# A nanobody against the helical face of a response regulator

A leucine on one of the target's helices sits at the centre of this site, with a glutamate and a phenylalanine nearby and a loop just beyond. The target is a bacterial two-component system response regulator, possibly a single domain of it, and the binder is a nanobody.

Target sequence: MSAKEKTILIVDDELEVSELFSEMLTLVGFQVRSSHHYQHAIESINTSPPDGIVLDVMMPETSGLEVLNFVRKHPIYRDIPVVIVSSKGFPVDIDNGVKAGANIYLTKPVSFPDLTRAVQNALQASR

Starting nanobody: DVQLVESGGGLVQPGGSLRLSCAASESILGIHAIAWYRQGPGEQRELVAVIFSAGLTEYADSVKGRFTISRDNAKNMVYLLMSNLRPEDTAVYYCNRNPNAPWGQGTQVTVSS

Predicted complex (target, then binder):
């Protein structure tokens, strides 16, 4: 069965990181959009809900967990898979991300196969 | 949009080397990741090497240590140097920046004893 390309929204305030993740995901067949701060991410989701989100919780103006909270509390978007990618890797940080509703938590630095596998796995587990 | 044309394939003995070329119709460096993929007889197309726009490279485990991807900004070229070739490397090789974009004709690499 032919399937439509899946769209991934990357939410990360670091342009170089966002570009690298976008290239990685494009090479395995995703369409990719980027947002660099909270308000743009919310507007992007509302305009066209992605099939999955890659989210950096370390953003300077607001926690990336605010984007996750928005998604999980929304009656339509609540099941969108979310992969957190963060430089914070202590067990409490990982636990907080998962308790907030993240499907997968990756600690930076993230390799090409680790990022792409995590996104693919998150999309497959989401039913 | 950027057109990518593969060349440099051929017949080679096991243990041999080949260099594949991926010619771009316009500048690709600093803009797009370019990857080499291959499709063997009866197999699905698989990614074997990538060079990201910032210069980072990654390889499939099956070719790591034997293949080297590189680029030449002045010539708008991406290369795949394949060393210590094995029969299982026999495939049509393709370069692309987006696997959902149209594929080129590819270049055949055949490794036979």
């Amino acid at each position: 069965m032919s399937a439509k390309e899946k769209t991934i929204l990357i939410v990360d305030d670091e342009l170089e990181v966002s570009e690298l993740f976008s290239e990685m995901l494009t090479l395995v067949g995703f369409q990719v959009r980027s947002s660099h701060h909270y308000q743009h991410a919310i507007e992007s989701i509302n305009t066209s809900p992605p099939d999955g989100i890659v989210l950096d919780v370390m953003m300077p103006e607001t926690s990336g967990l605010e984007v996750l909270n928005f998604v999980r509390k929304h009656p339509i978007y609540r099941d969108i898979p979310v992969v957190i990618v963060s430089s914070k890797g202590f067990p409490v940080d990982i636990d907080n991300g998962v308790k907030a509703g993240a499907n997968i938590y990756l600690t930076k630095p993230v390799s090409f196969p680790d990022l792409t596998r995590a996104v693919q796995n998150a999309l497959q587990a989401s039913r | 949009d950027v057109q990518l044309v593969e060349s440099g394939g051929g017949l080679v003995q096991p243990g041999g080397s080949l260099r594949l070329s991926c010619a771009a119709s316009e500048s690709i460096l600093g803009i797009h990741a370019i990857a080499w993929y291959r499709q063997g007889p009866g197999e699905q197309r698989e990614l074997v090497a990538v060079i990201f726009s910032a210069g980072l490279t990654e390889y499939a485990d099956s070719v790591k240590g034997r293949f080297t991807i590189s680029r030449d900004n002045a010539k708008n070229m991406v290369y795949l140097l394949m060393s210590n070739l094995r029969p299982e490397d026999t495939a049509v090789y393709y370069c692309n920046r987006n696997p959902n974009a149209p594929w080129g004709q590819g270049t055949q690499v055949t490794v036979s004893s």

All structures and outcomes here are a structural model's predictions, plausible but untested by experiment. Numbering runs sequentially along each chain and follows no antibody scheme.

The central leucine is target Leu27, initially surrounded by binder Ala33, Ala35, Val50, Phe52 and Pro99. Target Glu23 hydrogen-bonds with binder Ser53, while target Phe112 lies against CDR2 and framework Leu47. Each mutant is built on, and compared with, the best design so far, called the working design. Substitutions are always in the binder.

## The rim near target Glu23 and Phe112

Ile31Arg replaces a CDR1 residue that only grazes target Glu23. The mutant ranks higher and becomes the working design. Arg31 makes no closer contact, so packing does not explain the gain, though a positive charge may suit this acidic stretch of helix.

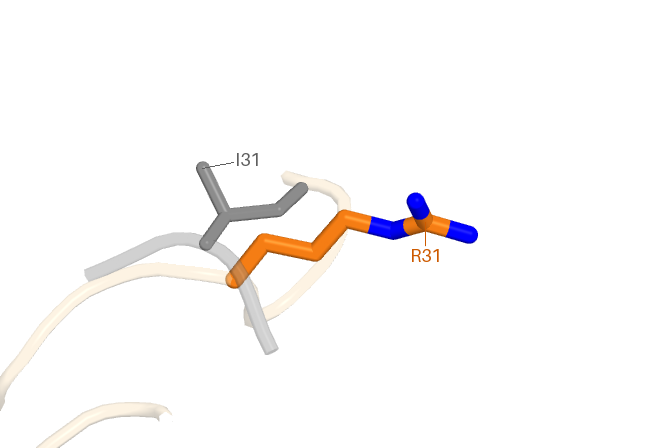
Ile31Arg, with the old side chain gray and the new one orange; target residues, blue in close-ups, are too distant to draw here. In every panel, a dashed line is a polar contact in that particular model; some don't hold up in repeat predictions, and the text doesn't count them.

His32Tyr and Glu58Asp come together: the histidine brushes target Glu23, and the glutamate rests on target Phe112. The pair is predicted to bind better, and both are carried forward. The new residues keep much the same contacts, leaving the cause, and each substitution's share, unclear.

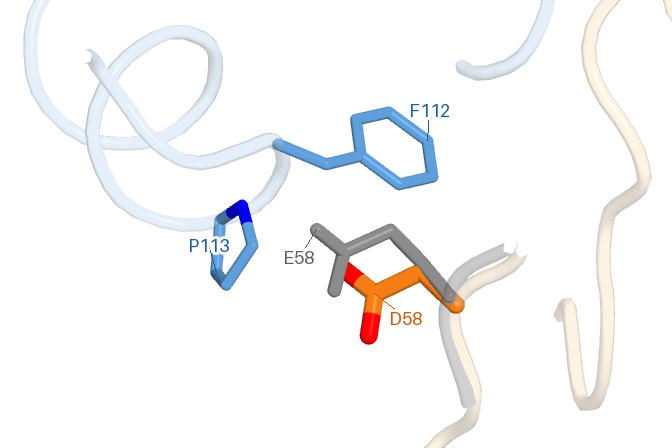
Glu58Asp beside target Phe112 and Pro113.

## Around target Leu27 and out along CDR1

Ala35Leu enlarges a side chain lying against target Leu27, while Arg97Ser shortens one that skims target Thr26 and Leu27. This mutant ranks far lower. The model cannot place it reliably, perhaps because leucine crowds a space sized for a methyl group, although losing the arginine could also matter.

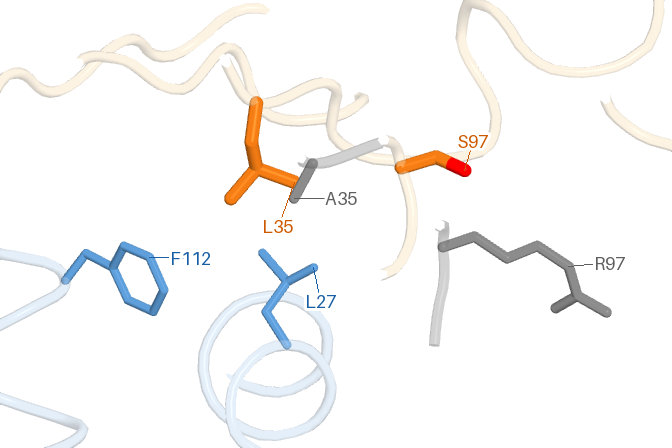
Ala35Leu and Arg97Ser with target Leu27 and Phe112.

Gly30Arg adds a side chain where CDR1 has no lasting contact with the target. Predicted binding is worse. Arg30 finds no steady partner either, but binder Ala33 loses target Glu23, binder Asp58 loses target Phe112, and binder Pro99 gains target Val28 and Gly29. Replacing a flexible glycine may reshape the loop and shift the nanobody.

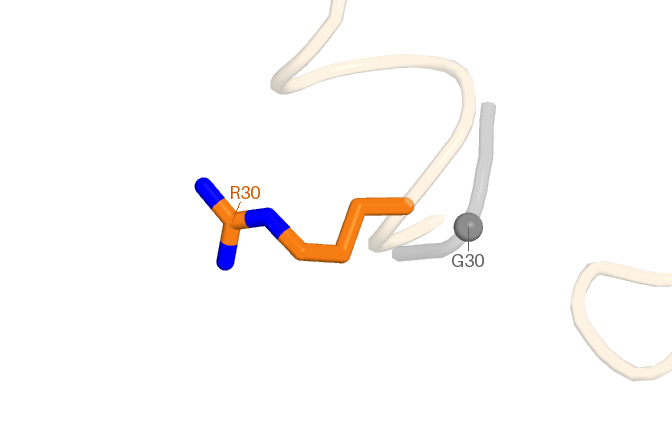
Gly30Arg, with no target residue near enough to draw.

## The CDRs along the helix and its adjoining loop

In CDR3, Pro99Tyr replaces a ring resting on target Leu27, and Asn100Lys a residue hydrogen-bonded to the backbone of target Gly29. The result ranks far below the working design. Lys100 keeps that bond, but Tyr99 lies against target Val28 and Gly29. Trading cover of the central leucine for peripheral contacts may be costly.

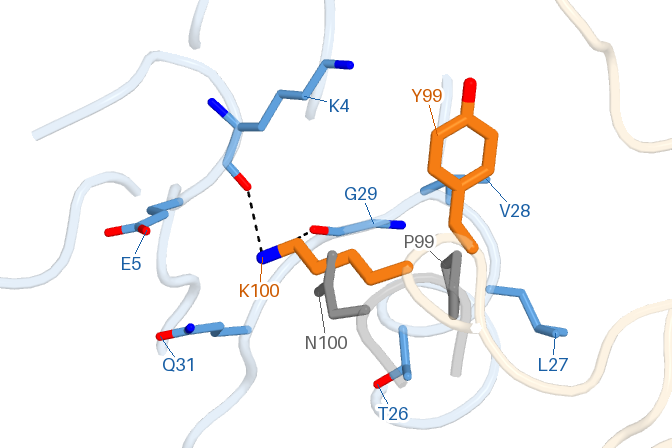
Pro99Tyr and Asn100Lys near target Glu5, Leu27, Val28 and Gly29.

The next mutant combines Arg31Glu, Tyr32Gly, Phe52Leu and Asn96His. Binder Phe52 nestles among target Leu20, Glu23, Met24, Leu27 and Phe112, whereas the other old residues make only glancing contact with target Glu19, Glu23 or Leu27. It is predicted to bind far worse, and no dependable pose emerges. Losing the aromatic ring and putting an acid near acids are both plausible causes.

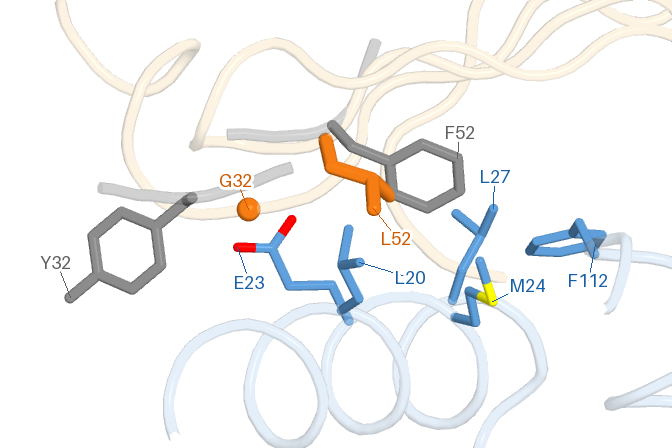
Phe52Leu and Tyr32Gly with target Leu20, Glu23, Met24, Leu27 and Phe112.

Ala33Leu enlarges a residue touching target Glu23 and Leu27, and Asn100His changes the partner of target Gly29. The ranking falls sharply. Leu33 keeps its neighbours, and His100 adds contacts with target Lys4, Phe30 and Gln31. However, binder Ala35 loses its packing with target Leu27, binder Tyr37 its bond to that residue's backbone, and binder Val50 its contact with target Phe112. The added bulk may unseat the core.

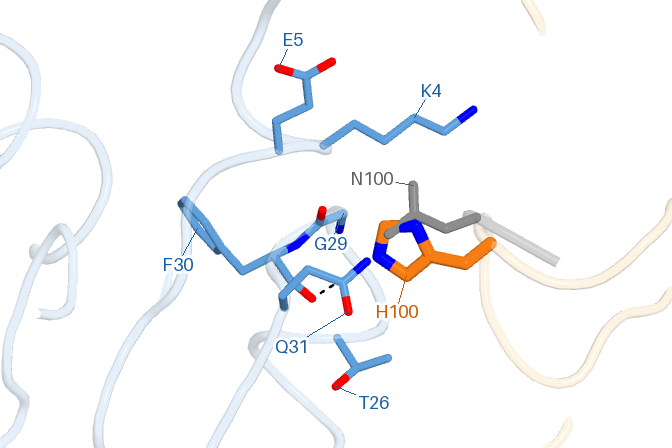
Asn100His among target Lys4, Glu5, Gly29, Phe30 and Gln31.

Ala33Gly removes the methyl group beside target Glu23 and Leu27, while Pro99Ile replaces the ring on Leu27. The mutant ranks about level, so the working design stays. Unlike proline, isoleucine has a backbone NH, and Ile99 forms a main-chain hydrogen bond with target Leu27 while leaning on target Val28. Binder Tyr32 and Asn98 gain interactions with target Thr26. These gains may be offset by looser contact at Gly33 and the loss of the binder's Tyr37 bond and Asp58 packing.

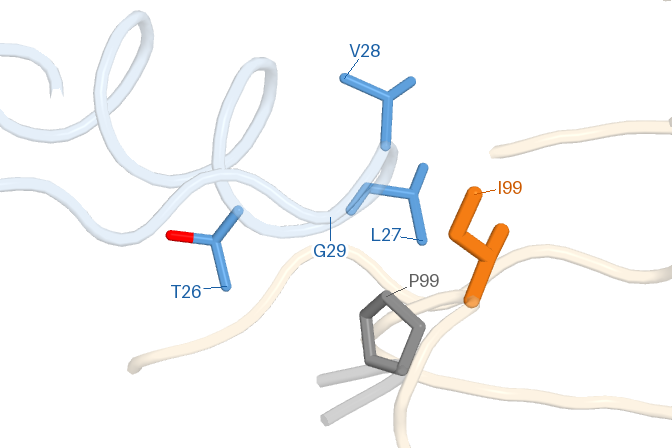
Pro99Ile beside target Thr26, Leu27, Val28 and Gly29.

Ala35Tyr, Arg97Thr, Pro99Met and Asn100Arg are made at once. The alanine and proline press on target Leu27, the arginine grazes it, and the asparagine bonds to target Gly29. Modelled binding is far worse, with no trustworthy placement. A tyrosine probably overfills the alanine's space, but its effect is not isolated.

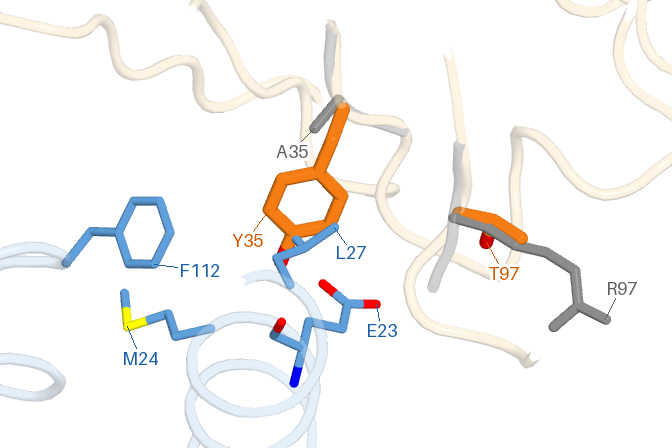
Ala35Tyr and Arg97Thr laid onto the working design's pose, with target Glu23, Met24, Leu27 and Phe112.

## The hydrophobic patch and the turn at target Gly29

Phe52Ser, on its own, removes the ring spanning target Leu20, Glu23, Met24, Leu27 and Phe112. It ranks far lower. Ser52 scarcely reaches Leu20 and Glu23 and loses the rest, suggesting that this patch needs a large nonpolar side chain to shield it from water.

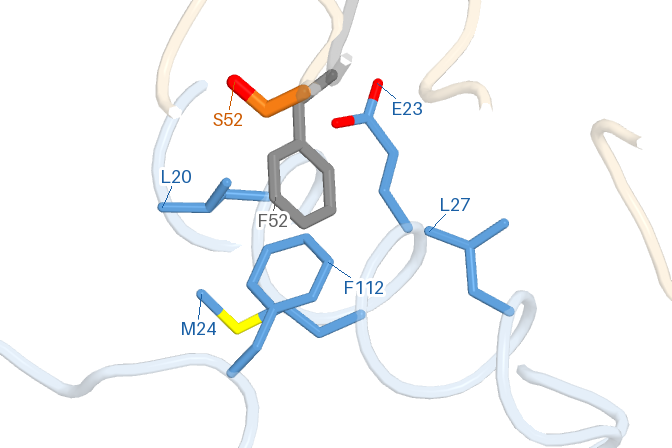
Phe52Ser facing target Leu20, Glu23, Met24, Leu27 and Phe112.

Asn100Tyr, also alone, replaces the residue bonded to the backbone of target Gly29. This mutant is predicted to bind far worse. Tyr100 lies against target Glu5 and Gly29 without that bond, binder Pro99 gains target Val28 and Gly29, and binder Ala35 loses target Leu27. Lysine and histidine keep the bond in their low-ranking mutants, so compact size may matter here as well as hydrogen bonding.

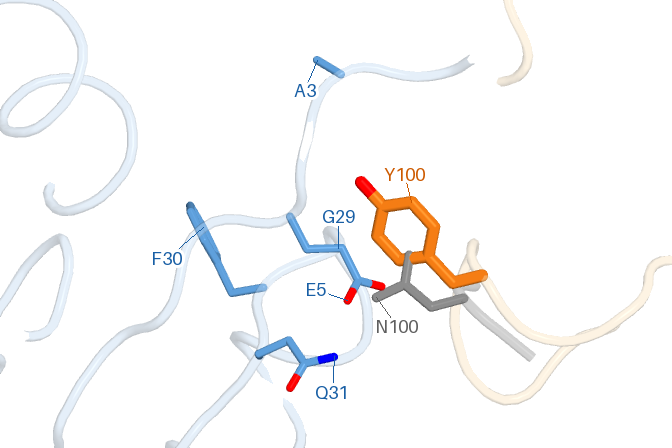
Asn100Tyr near target Glu5, Gly29, Phe30 and Gln31.

## Side chains and backbone from target Glu23 to Gly29

Tyr32Phe and Asn96Arg alter residues in faint contact with target Glu23 and Leu27, respectively. Together they rank far lower. Phe32 still brushes Glu23, while Arg96 has no steady partner. Binder Ala33 and Tyr37 lose their hold on target Leu27, and binder Pro99 replaces Asn98 against target Thr26. The long arginine may displace CDR3, though the missing hydroxyl could contribute.

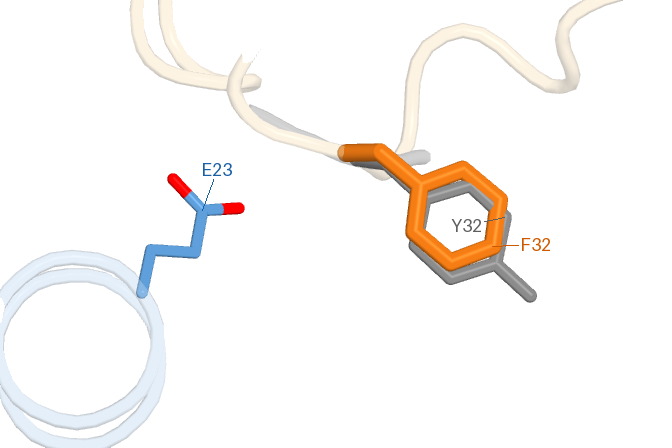
Tyr32Phe beside target Glu23.

Arg31Leu, Ala33Val, Phe52Glu and Ser53Ala all change neighbours of target Glu23: the arginine skims it, the alanine and phenylalanine touch both it and target Leu27, and the serine hydrogen-bonds to it. Predicted binding is much worse, and the model settles on no reliable complex. A carboxylate on a hydrophobic patch, next to another acid, is a likely contributor.

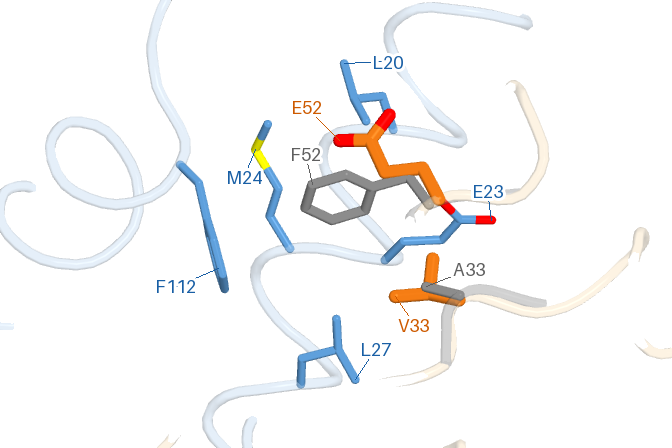
Phe52Glu and Ala33Val laid onto the working design's pose, with target Leu20, Glu23, Met24, Leu27 and Phe112.

Ser53Val and Asn100Tyr replace the hydrogen-bond partners of target Glu23 and Gly29. The mutant ranks far lower. Val53 keeps the backbone bond to Glu23 but swaps the side-chain bond for packing, and Tyr100 again loses the bond to Gly29. The tyrosine alone causes a large drop, so little can be concluded about the valine.

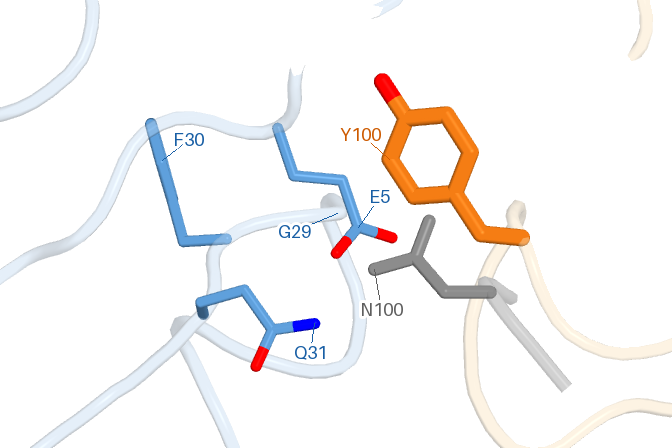
Asn100Tyr with target Glu5, Gly29, Phe30 and Gln31.

Gly30Arg, Ala33Gly, Asn98Ser and Pro99Val span CDR1 and CDR3. Beforehand, the glycine has no steady partner, the alanine touches target Glu23 and Leu27, the asparagine target Thr26, and the proline Leu27. This mutant ranks higher and becomes the working design.

The backbone of Gly33 now bonds to target Glu23, which Arg30 grazes, and Ser98 bonds to the backbone of target Thr26. Val99 makes a main-chain bond with target Leu27 and rests on target Val28. Binder Tyr32 gains Thr26, while the binder's Tyr37 bond and Asp58 packing disappear. The new hydrogen bonds may reflect a closer fit to the helix. Credit belongs to the combination, since Gly30Arg alone ranks lower and the similar Ala33Gly with Pro99Ile is neutral.

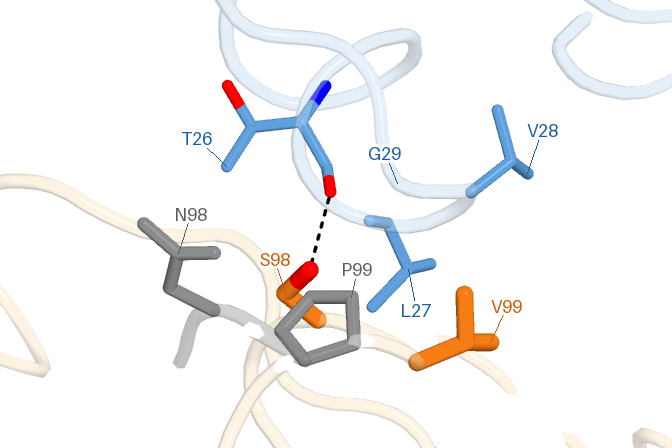
Pro99Val and Asn98Ser beside target Thr26, Leu27, Val28 and Gly29.

Arg31Lys, Ala35Gly, Ser53Val and Arg97Phe follow. Binder Arg31 brushes target Glu23 and Ser53 bonds to it, while binder Ala35 rests on target Leu27 and Arg97 skims target Thr26 and Leu27. The ranking is essentially unchanged, and the substitutions are not kept. Lys31 and Phe97 remain marginal, Gly35 hardly reaches Leu27, and Val53 lies against Glu23 with its backbone bond intact. These changes seem tolerated, though opposing effects could cancel.

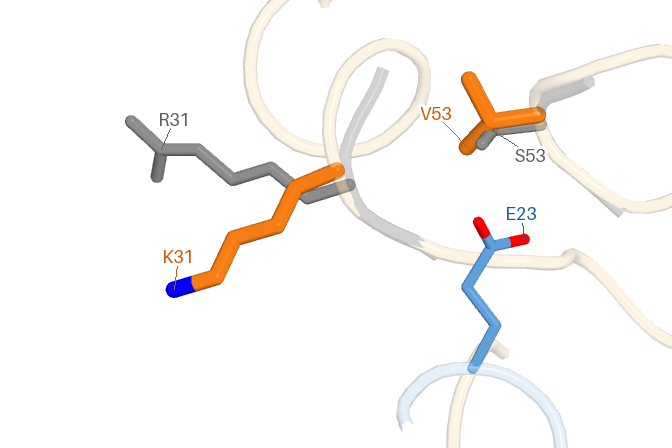
Ser53Val and Arg31Lys beside target Glu23.

## What the site asks of a binder

The best design carries Gly30Arg, Ile31Arg, His32Tyr, Ala33Gly, Glu58Asp, Asn98Ser and Pro99Val. It ranks far higher than the start, and its interface is predicted with confidence.

Its sequence: DVQLVESGGGLVQPGGSLRLSCAASESILRRYGIAWYRQGPGEQRELVAVIFSAGLTDYADSVKGRFTISRDNAKNMVYLLMSNLRPEDTAVYYCNRSVNAPWGQGTQVTVSS

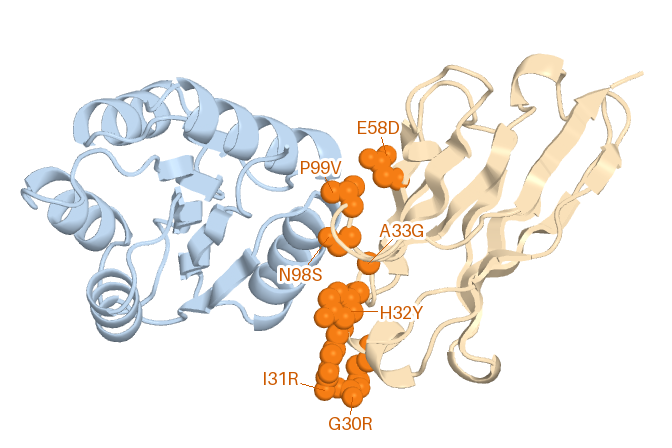
The whole final complex, with the target pale blue, the binder pale orange and side chains that differ from the start as orange spheres.

The predictions favor a hydrophobic core, with binder Phe52 covering target Leu20, Met24 and Phe112, supported by binder Leu47 and Val50. Near target Glu23 and Leu27, they favor alanine or glycine at binder positions 33 and 35.

Around that core, they favor hydrogen bonds from compact residues: binder Gly33 and Ser53 to target Glu23, binder Ser98 and Val99 to the backbone of target Thr26 and Leu27, and binder Asn100 to target Glu5 and Gly29. A positive side chain appears to suit binder position 31.

The clearest binder changes to avoid are serine at 52 and tyrosine at 100. Larger residues at 33, 35 and 96, and other replacements at 52 and 100, also appear disfavored, though that evidence comes only from combined substitutions.